# Editing a nanobody against a Fluviicola DUF3606 protein

The target is a DUF3606 domain-containing protein from Fluviicola, or possibly one domain of it. The site is mostly helical, with aromatic and aliphatic side chains interspersed with polar and charged ones. The binder is a nanobody, whose three variable loops (CDR1 to CDR3) sit on a conserved framework.

Target sequence: MIHDQINKPRVDIHSKTNISYWSSELKCSEEELLYCISKVGSSVIAIESYLHMNKSLLQVWSTRNIAI

Starting nanobody: QVQLVESGGGSVQAGGSLRLSCVASGDTFNINDWGWFRQAPGKEREGVAALMELFSSTYYADSVKGRFTVSLDNAKNTVYLQMNSLKPEDTALYYCAAINLPVDDQGVGSFVIYWGQGTQVTVSA

Here is the predicted structure of the unmutated complex.
Amino acid sequence: MIHDQINKPRVDIHSKTNISYWSSELKCSEEELLYCISKVGSSVIAIESYLHMNKSLLQVWSTRNIAI
Amino acid sequence: QVQLVESGGGSVQAGGSLRLSCVASGDTFNINDWGWFRQAPGKEREGVAALMELFSSTYYADSVKGRFTVSLDNAKNTVYLQMNSLKPEDTALYYCAAINLPVDDQGVGSFVIYWGQGTQVTVSA
């Protein structure tokens, strides 16, 4: 059980220190981090995946010649 | 599945305004982004404007910034494109698009784009 916590980090939304640490690691604001948590939960892996995919979606909207 | 139906296209003189509407139906729960593409004859389809779920941000193509506004009425599952100060270069078939992004506590799945049939906008000099 301890190994599951270590290998699948989660953001503790009740810890100011934990929020500050992960917003820095994930390169987003604390407000942005809390927003992501509201969408995908507190798993860092899920938050990272959500951020990455949404950044990719910006490229979709800005792309010419997008296929149907 | 998501179905998108555009309306509000038409003909207008340069300097005029039009408002496009797009109503979504079906499984709209996981729609992440809403927006508009356009395609002029002989040109590639290009993104025009979008509302993106991430931080409630917006995208606008440089050619439409300050003239076009995208907005969403969640209660009606309707996305709008307000087009002001229209130019002949804005003449195109305008497509509503919605991006479905499934999410869970392991991350996000592959996205799917749903397309409307298109609504014609013609701007005469």
């Amino acid at each position: 059980m301890i190994h599951d916590q270590i290998n699948k980090p989660r953001v503790d939304i009740h810890s100011k220190t934990n929020i500050s640490y992960w917003s820095s690691e994930l390169k987003c604001s604390e407000e942005e981090l809390l927003y992501c948590i509201s969408k995908v939960g507190s798993s860092v892996i899920a938050i990272e995946s959500y951020l990455h995919m949404n950044k990719s979606l910006l490229q979709v909207w800005s792309t010419r010649n997008i296929a149907i | 599945q998501v179905q998108l139906v555009e309306s509000g296209g038409g003909s207008v003189q340069a300097g005029g305004s039009l408002r496009l509407s797009c109503v979504a139906s079906g499984d709209t729960f996981n729609i992440n982004d809403w927006g508009w593409f356009r395609q002029a004859p002989g040109k590639e389809r290009e993104g025009v404007a979008a509302l993106m779920e991430l931080f409630s941000s917006t995208y606008y193509a440089d050619s439409v910034k300050g003239r076009f506004t995208v907005s969403l009425d969640n209660a009606k599952n309707t996305v709008y494109l307000q087009m002001n100060s229209l130019k002949p270069e804005d003449t195109a078939l305008y497509y509503c698009a919605a991006i479905n992004l499934p999410v869970d506590d392991q991350g996000v799945g592959s996205f799917v784009i749903y397309w409307g049939q298109g609504t014609q906008v013609t701007v005469s000099a």

Every structure and outcome here is predicted by computation, and none is measured. Numbering runs sequentially along each chain and follows no antibody scheme.

At the start, CDR2 reaches target Y35, CDR3 lies against target M53 and L57, and several binder residues surround target W61. Each trial edits the incumbent, the best design so far, and is compared with it. An edit carries forward only if it ranks higher.

## Trial 1: A50L

Binder A50, in CDR2, rests against target W61. Replacing it with leucine is expected to help, and the edit is kept.

Leucine meets the same tryptophan and probably covers its broad ring better. The pose also shifts: binder N32 moves its hydrogen bond from target N54 to Y50, the backbone of binder F29 bonds to target K39, and binder D33 leaves target W61. The benefit may therefore be more than local.

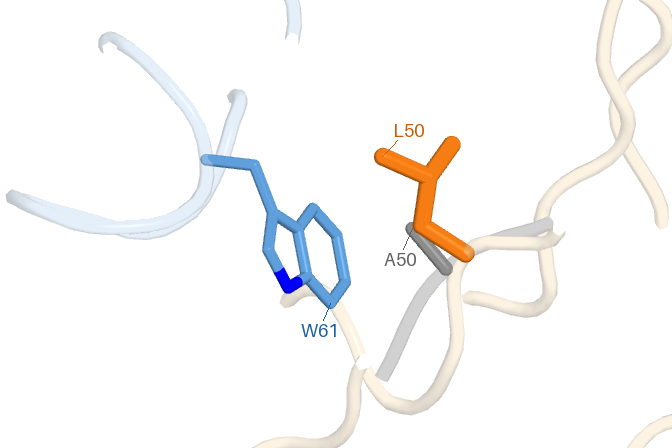
A50L beside target W61, with the old side chain in gray, the new one in orange and the target in blue. Each close-up shows one of several predicted models, with close polar atoms joined by dashes; the text counts only contacts that most of the models share.

## Trial 2: L101I

In CDR3, L101 now touches target Y50, M53 and N54. The isoleucine version ranks higher and becomes the incumbent. Its partners are the same, so the contacts do not explain the gain, though branching nearer the backbone may fit this surface better.

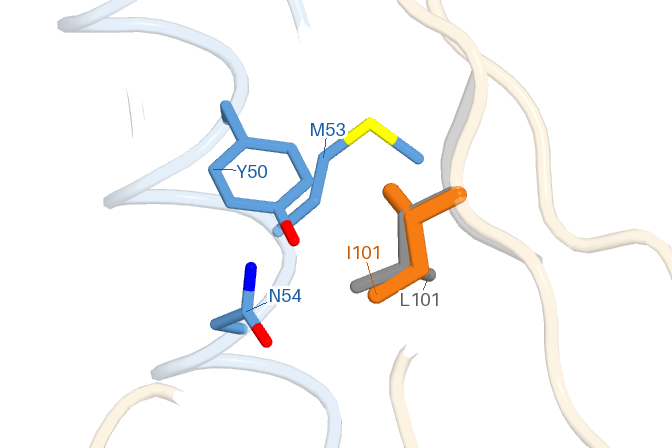
L101I with target Y50, M53 and N54.

## Trial 3: G107Q

The backbone of CDR3 residue G107 hydrogen-bonds to target S49. Glutamine here is expected to hurt.

It finds no lasting partner, and binder V103 loses target A46 and Y50, although binder V108 picks up contacts nearby. Glycine allows backbone angles that other residues resist, and the loop may need them to reach the serine.

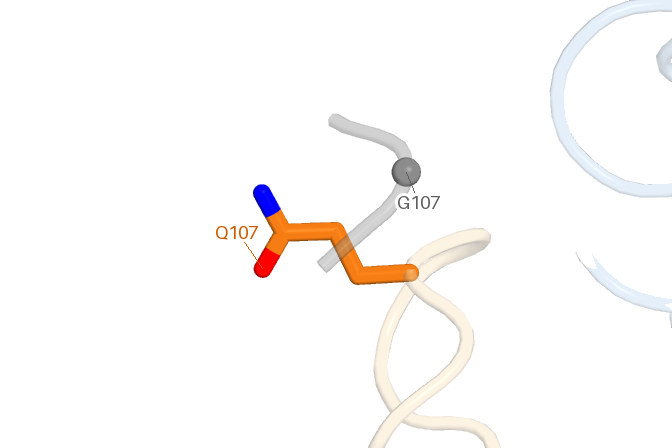
G107Q, with the old binder laid onto the new pose.

## Trial 4: F111R

The ring of F111, in CDR3, sits against target M53, L57 and I68. With arginine in its place, the design ranks lower.

Arginine keeps the first two partners and hydrogen-bonds to target S56 and the M53 backbone, but loses target I68. Binder I101 and V103 also shed contacts. New hydrogen bonds apparently do not repay putting a charge on a nonpolar patch.

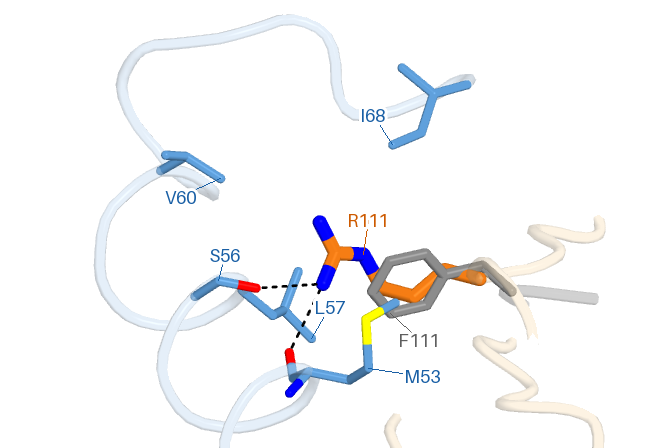
F111R among target M53, S56, L57, V60 and I68.

## Trial 5: F29L

F29, in CDR1, bonds to target K39 through its backbone. Switching to leucine leaves the ranking about the same. The bond survives, which suggests that the aromatic ring contributes little.

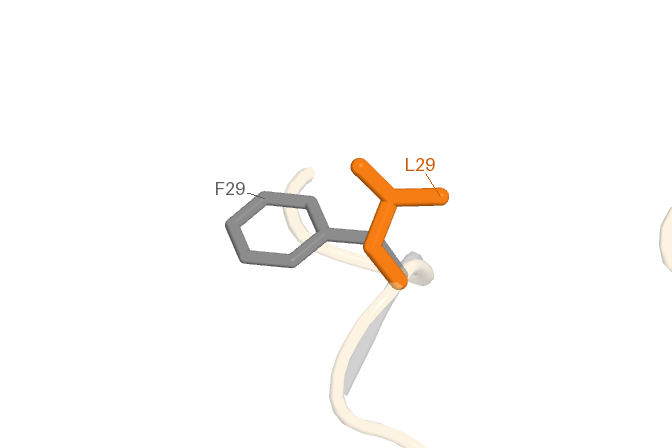
A close-up of the binder edit F29L.

## Trial 6: D33N

CDR1 residue D33 lies against target L57. Asparagine, its neutral counterpart, makes little predicted difference. It keeps that contact and adds a hydrogen bond to target N54, while binder N32 loses its packing against target Y50. The two changes may cancel.

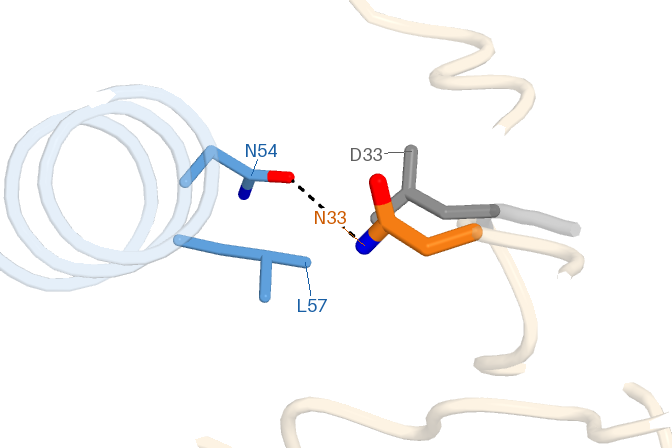
D33N with target N54 and L57.

## Trial 7: L54V

Binder L54, in CDR2, spans target E32, Y35, C36 and N54. The shorter valine ranks about level. It touches target Y35, Y50 and N54, while binder F55 picks up target E32 and L51, so the neighbor seems to compensate.

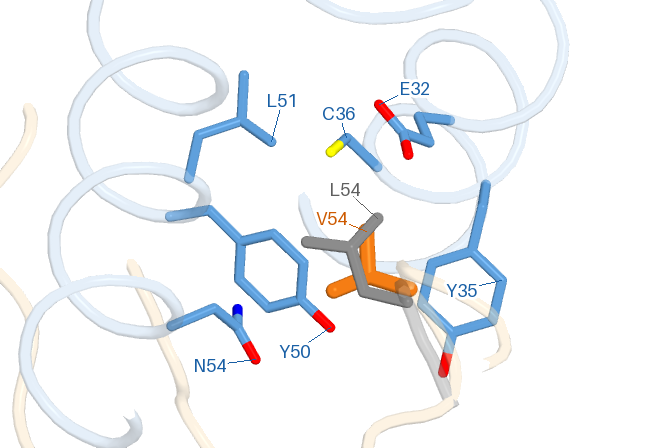
L54V among target E32, Y35, C36, Y50, L51 and N54.

## Trial 8: F111P

Proline replaces binder F111, the ring on target M53, L57 and I68. This design ranks far lower.

Of those partners only M53 remains, and binder I101 and V103 lose contacts too. Proline lacks the reach of phenylalanine and restricts the backbone, either of which could unsettle CDR3.

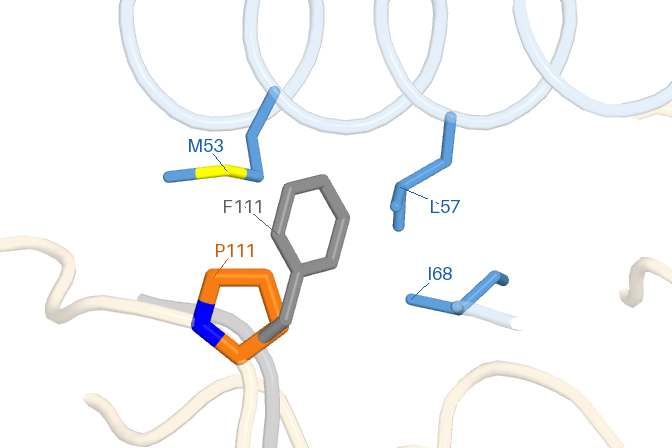
F111P with target M53, L57 and I68.

## Trial 9: F111G

Glycine removes the side chain of binder F111 from the same three target residues. The edit is expected to hurt badly.

G111 only grazes target M53. Since flexible glycine and rigid proline both fare so poorly, the missing nonpolar bulk is the likeliest shared cause. Arginine retains some of that packing, which fits its smaller penalty.

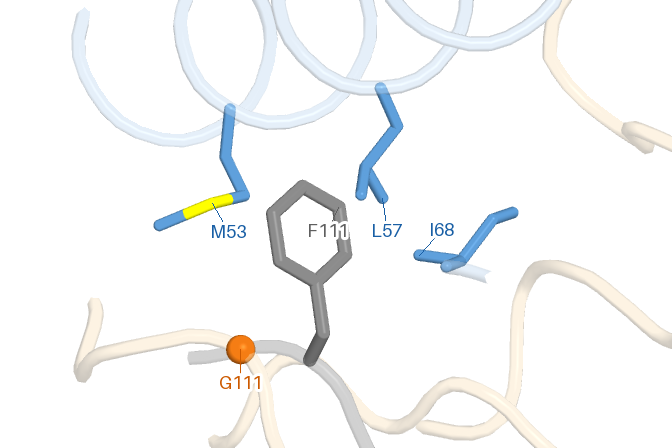
F111G with target M53, L57 and I68.

## Trial 10: M52H

In CDR2, M52 nestles against target N54, L57 and L58. Histidine drops the design far below the incumbent.

The complex cannot be modelled reliably, so there are no new contacts to interpret. One possibility is that a polar ring sits poorly against the two leucines.

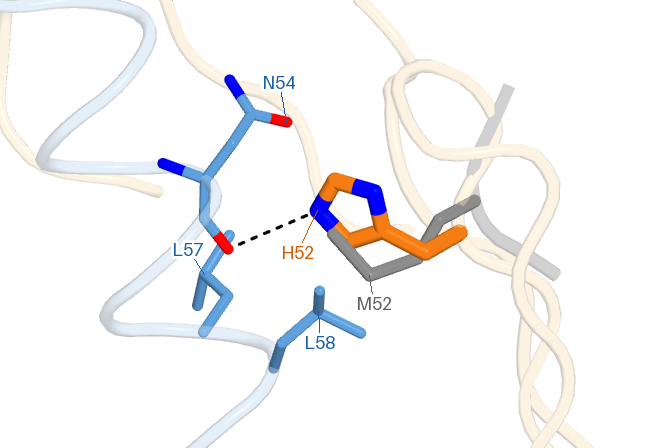
M52H with target N54, L57 and L58.

## Trial 11: V103F

CDR3 residue V103 contacts target V40, A46 and Y50. Enlarging it to phenylalanine is expected to hurt.

The ring trades target A46 for S49, and binder G107 loses its hydrogen bond to that serine. The extra bulk probably crowds the loop. The same bond disappears with G107Q, which also ranks lower.

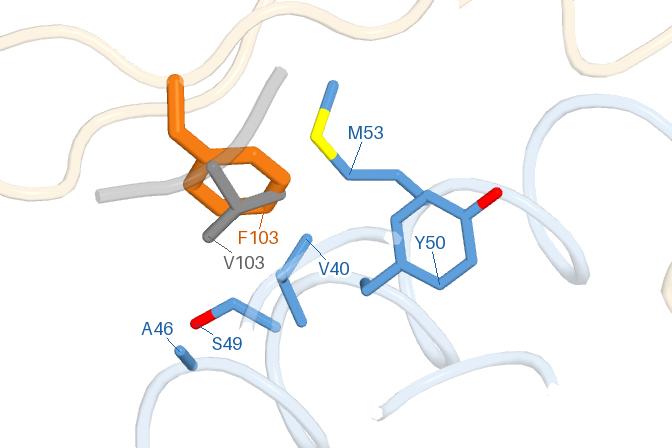
V103F among target V40, A46, S49, Y50 and M53.

## Trial 12: V103L

Leucine next replaces binder V103 against target V40, A46 and Y50. The ranking hardly moves. Leucine gives up target Y50 but keeps the other two and spares the bond from binder G107. The position seems to tolerate modest growth without rewarding it.

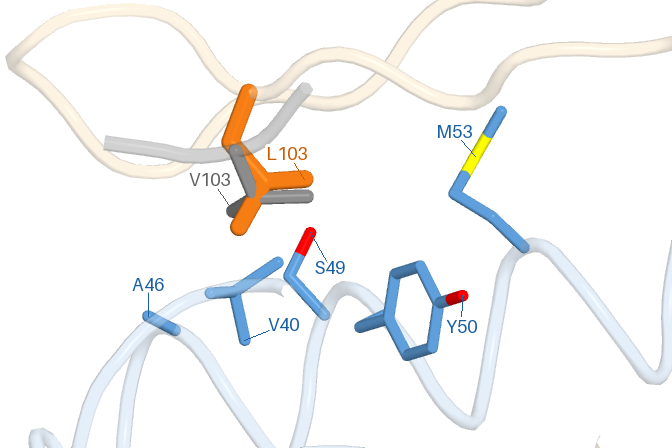
V103L among target V40, A46, S49, Y50 and M53.

## Trial 13: I31L

I31, in CDR1, only brushes target K39. Leucine is expected neither to help nor to hurt. Its backbone hydrogen-bonds to that lysine, an interaction that probably depends little on which isomer is present.

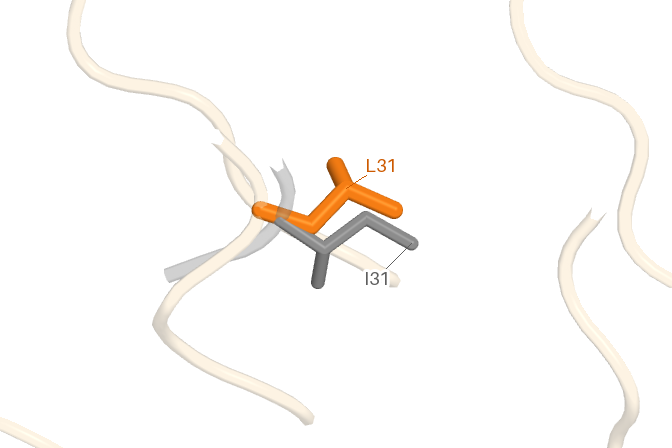
A close-up of the binder edit I31L.

## Trial 14: N32D

CDR1 residue N32 leans on target Y50 and hydrogen-bonds to it. Aspartate ranks higher, and the edit joins the incumbent.

D32 preserves both interactions and adds a salt bridge with target K39. Because aspartate has nearly the shape of asparagine, the likely benefit is a complementary charge gained with no loss of fit.

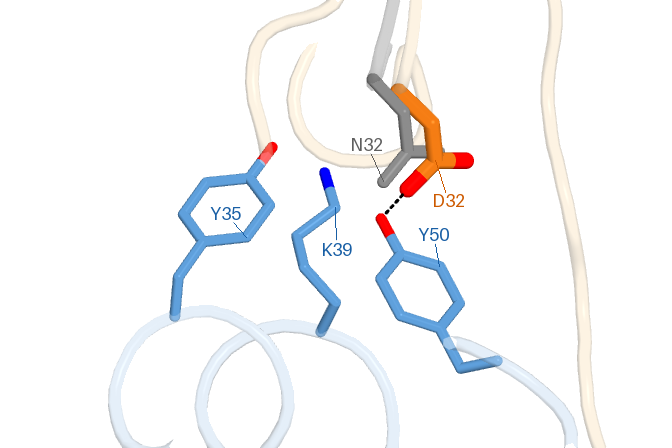
N32D with target Y35, K39 and Y50.

## Trial 15: D33R

Binder D33 still touches target L57, and arginine reverses its charge. The result ranks lower.

R33 keeps that contact and adds packing and a hydrogen bond with target N54, so the contacts alone do not explain the drop. As neutral asparagine is tolerated here, the cost may come from bulk or positive charge beside the new salt bridge.

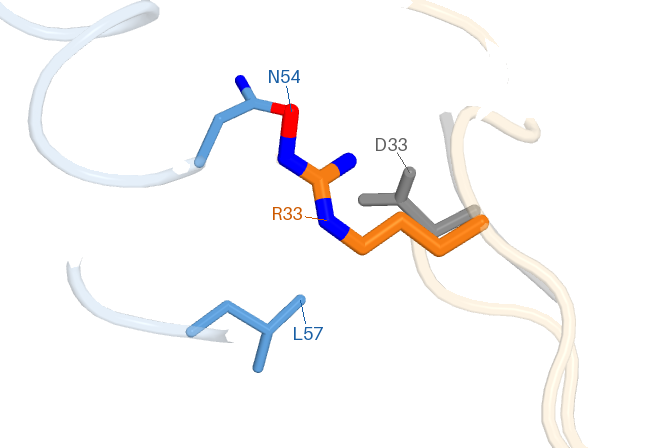
D33R with target N54 and L57.

## Trial 16: Y59E

Y59, in CDR2, lies along target L58 and W61. Glutamate ranks roughly even with it. Both contacts persist, perhaps because the side chain's carbons can pack while its charge faces water.

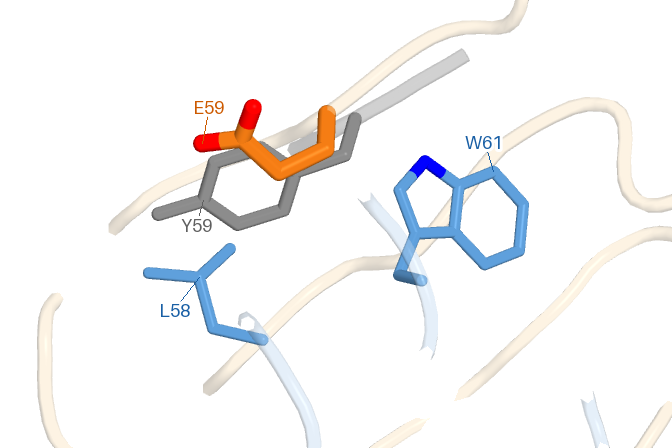
Y59E with target L58 and W61.

## Trial 17: M52F

Phenylalanine replaces binder M52 against target N54, L57 and L58. The ranking is essentially unchanged.

All three contacts remain, with some gains and losses elsewhere. A ring evidently fits, so the trouble with histidine is more likely polarity than size.

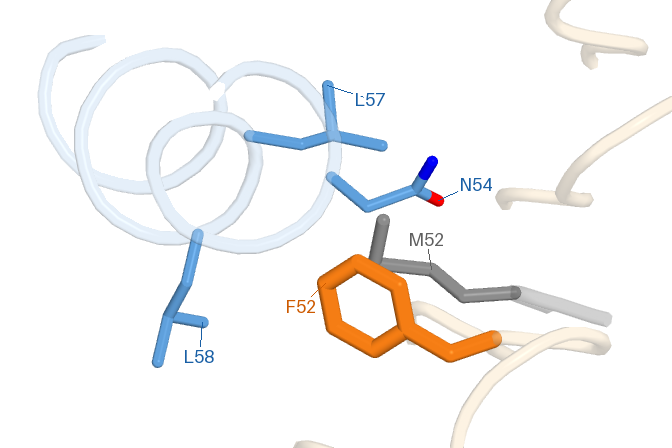
M52F with target N54, L57 and L58.

## The final design: A50L, L101I and N32D

The best design carries these three edits. It ranks far higher than the start, and its interface is predicted with confidence.

Final nanobody: QVQLVESGGGSVQAGGSLRLSCVASGDTFNIDDWGWFRQAPGKEREGVALLMELFSSTYYADSVKGRFTVSLDNAKNTVYLQMNSLKPEDTALYYCAAINIPVDDQGVGSFVIYWGQGTQVTVSA

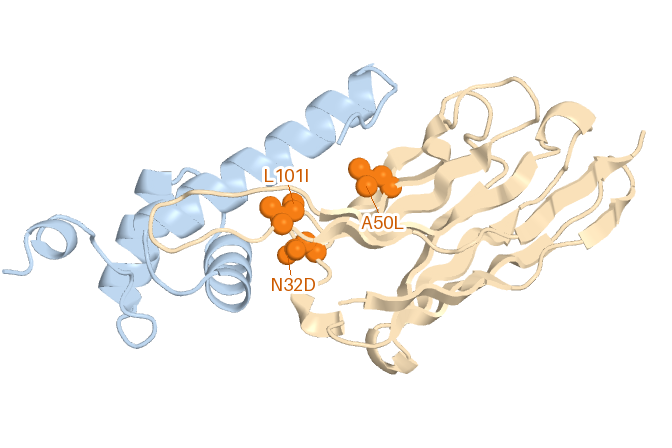
The final complex, with the target in pale blue, the binder in pale orange and the side chains changed by A50L, L101I and N32D as orange spheres.

## What this target wants from a binder

The predictions favor nonpolar side chains against the target's helices. Binder position 111 does best with phenylalanine, covering target M53, L57 and I68, and position 52 takes methionine or phenylalanine beside target L57 and L58. Leucine is preferred to alanine at binder position 50, facing target W61, and isoleucine to leucine at 101. Valine or leucine suits binder position 103.

Around this packing, the predictions favor aspartate at binder position 32, paired with target K39 and Y50, and glycine at 107, with its backbone bonded to target S49. Binder positions 29, 31, 54 and 59 each tolerate the one alternative tried.

The edits expected to hurt most strip the bulk from binder position 111 or put histidine at 52. Arginine at 33 or 111, phenylalanine at 103 and glutamine at 107 are also disfavored. Both arginines add hydrogen bonds and still rank lower, so a new contact is best weighed against the packing and charges it may disturb.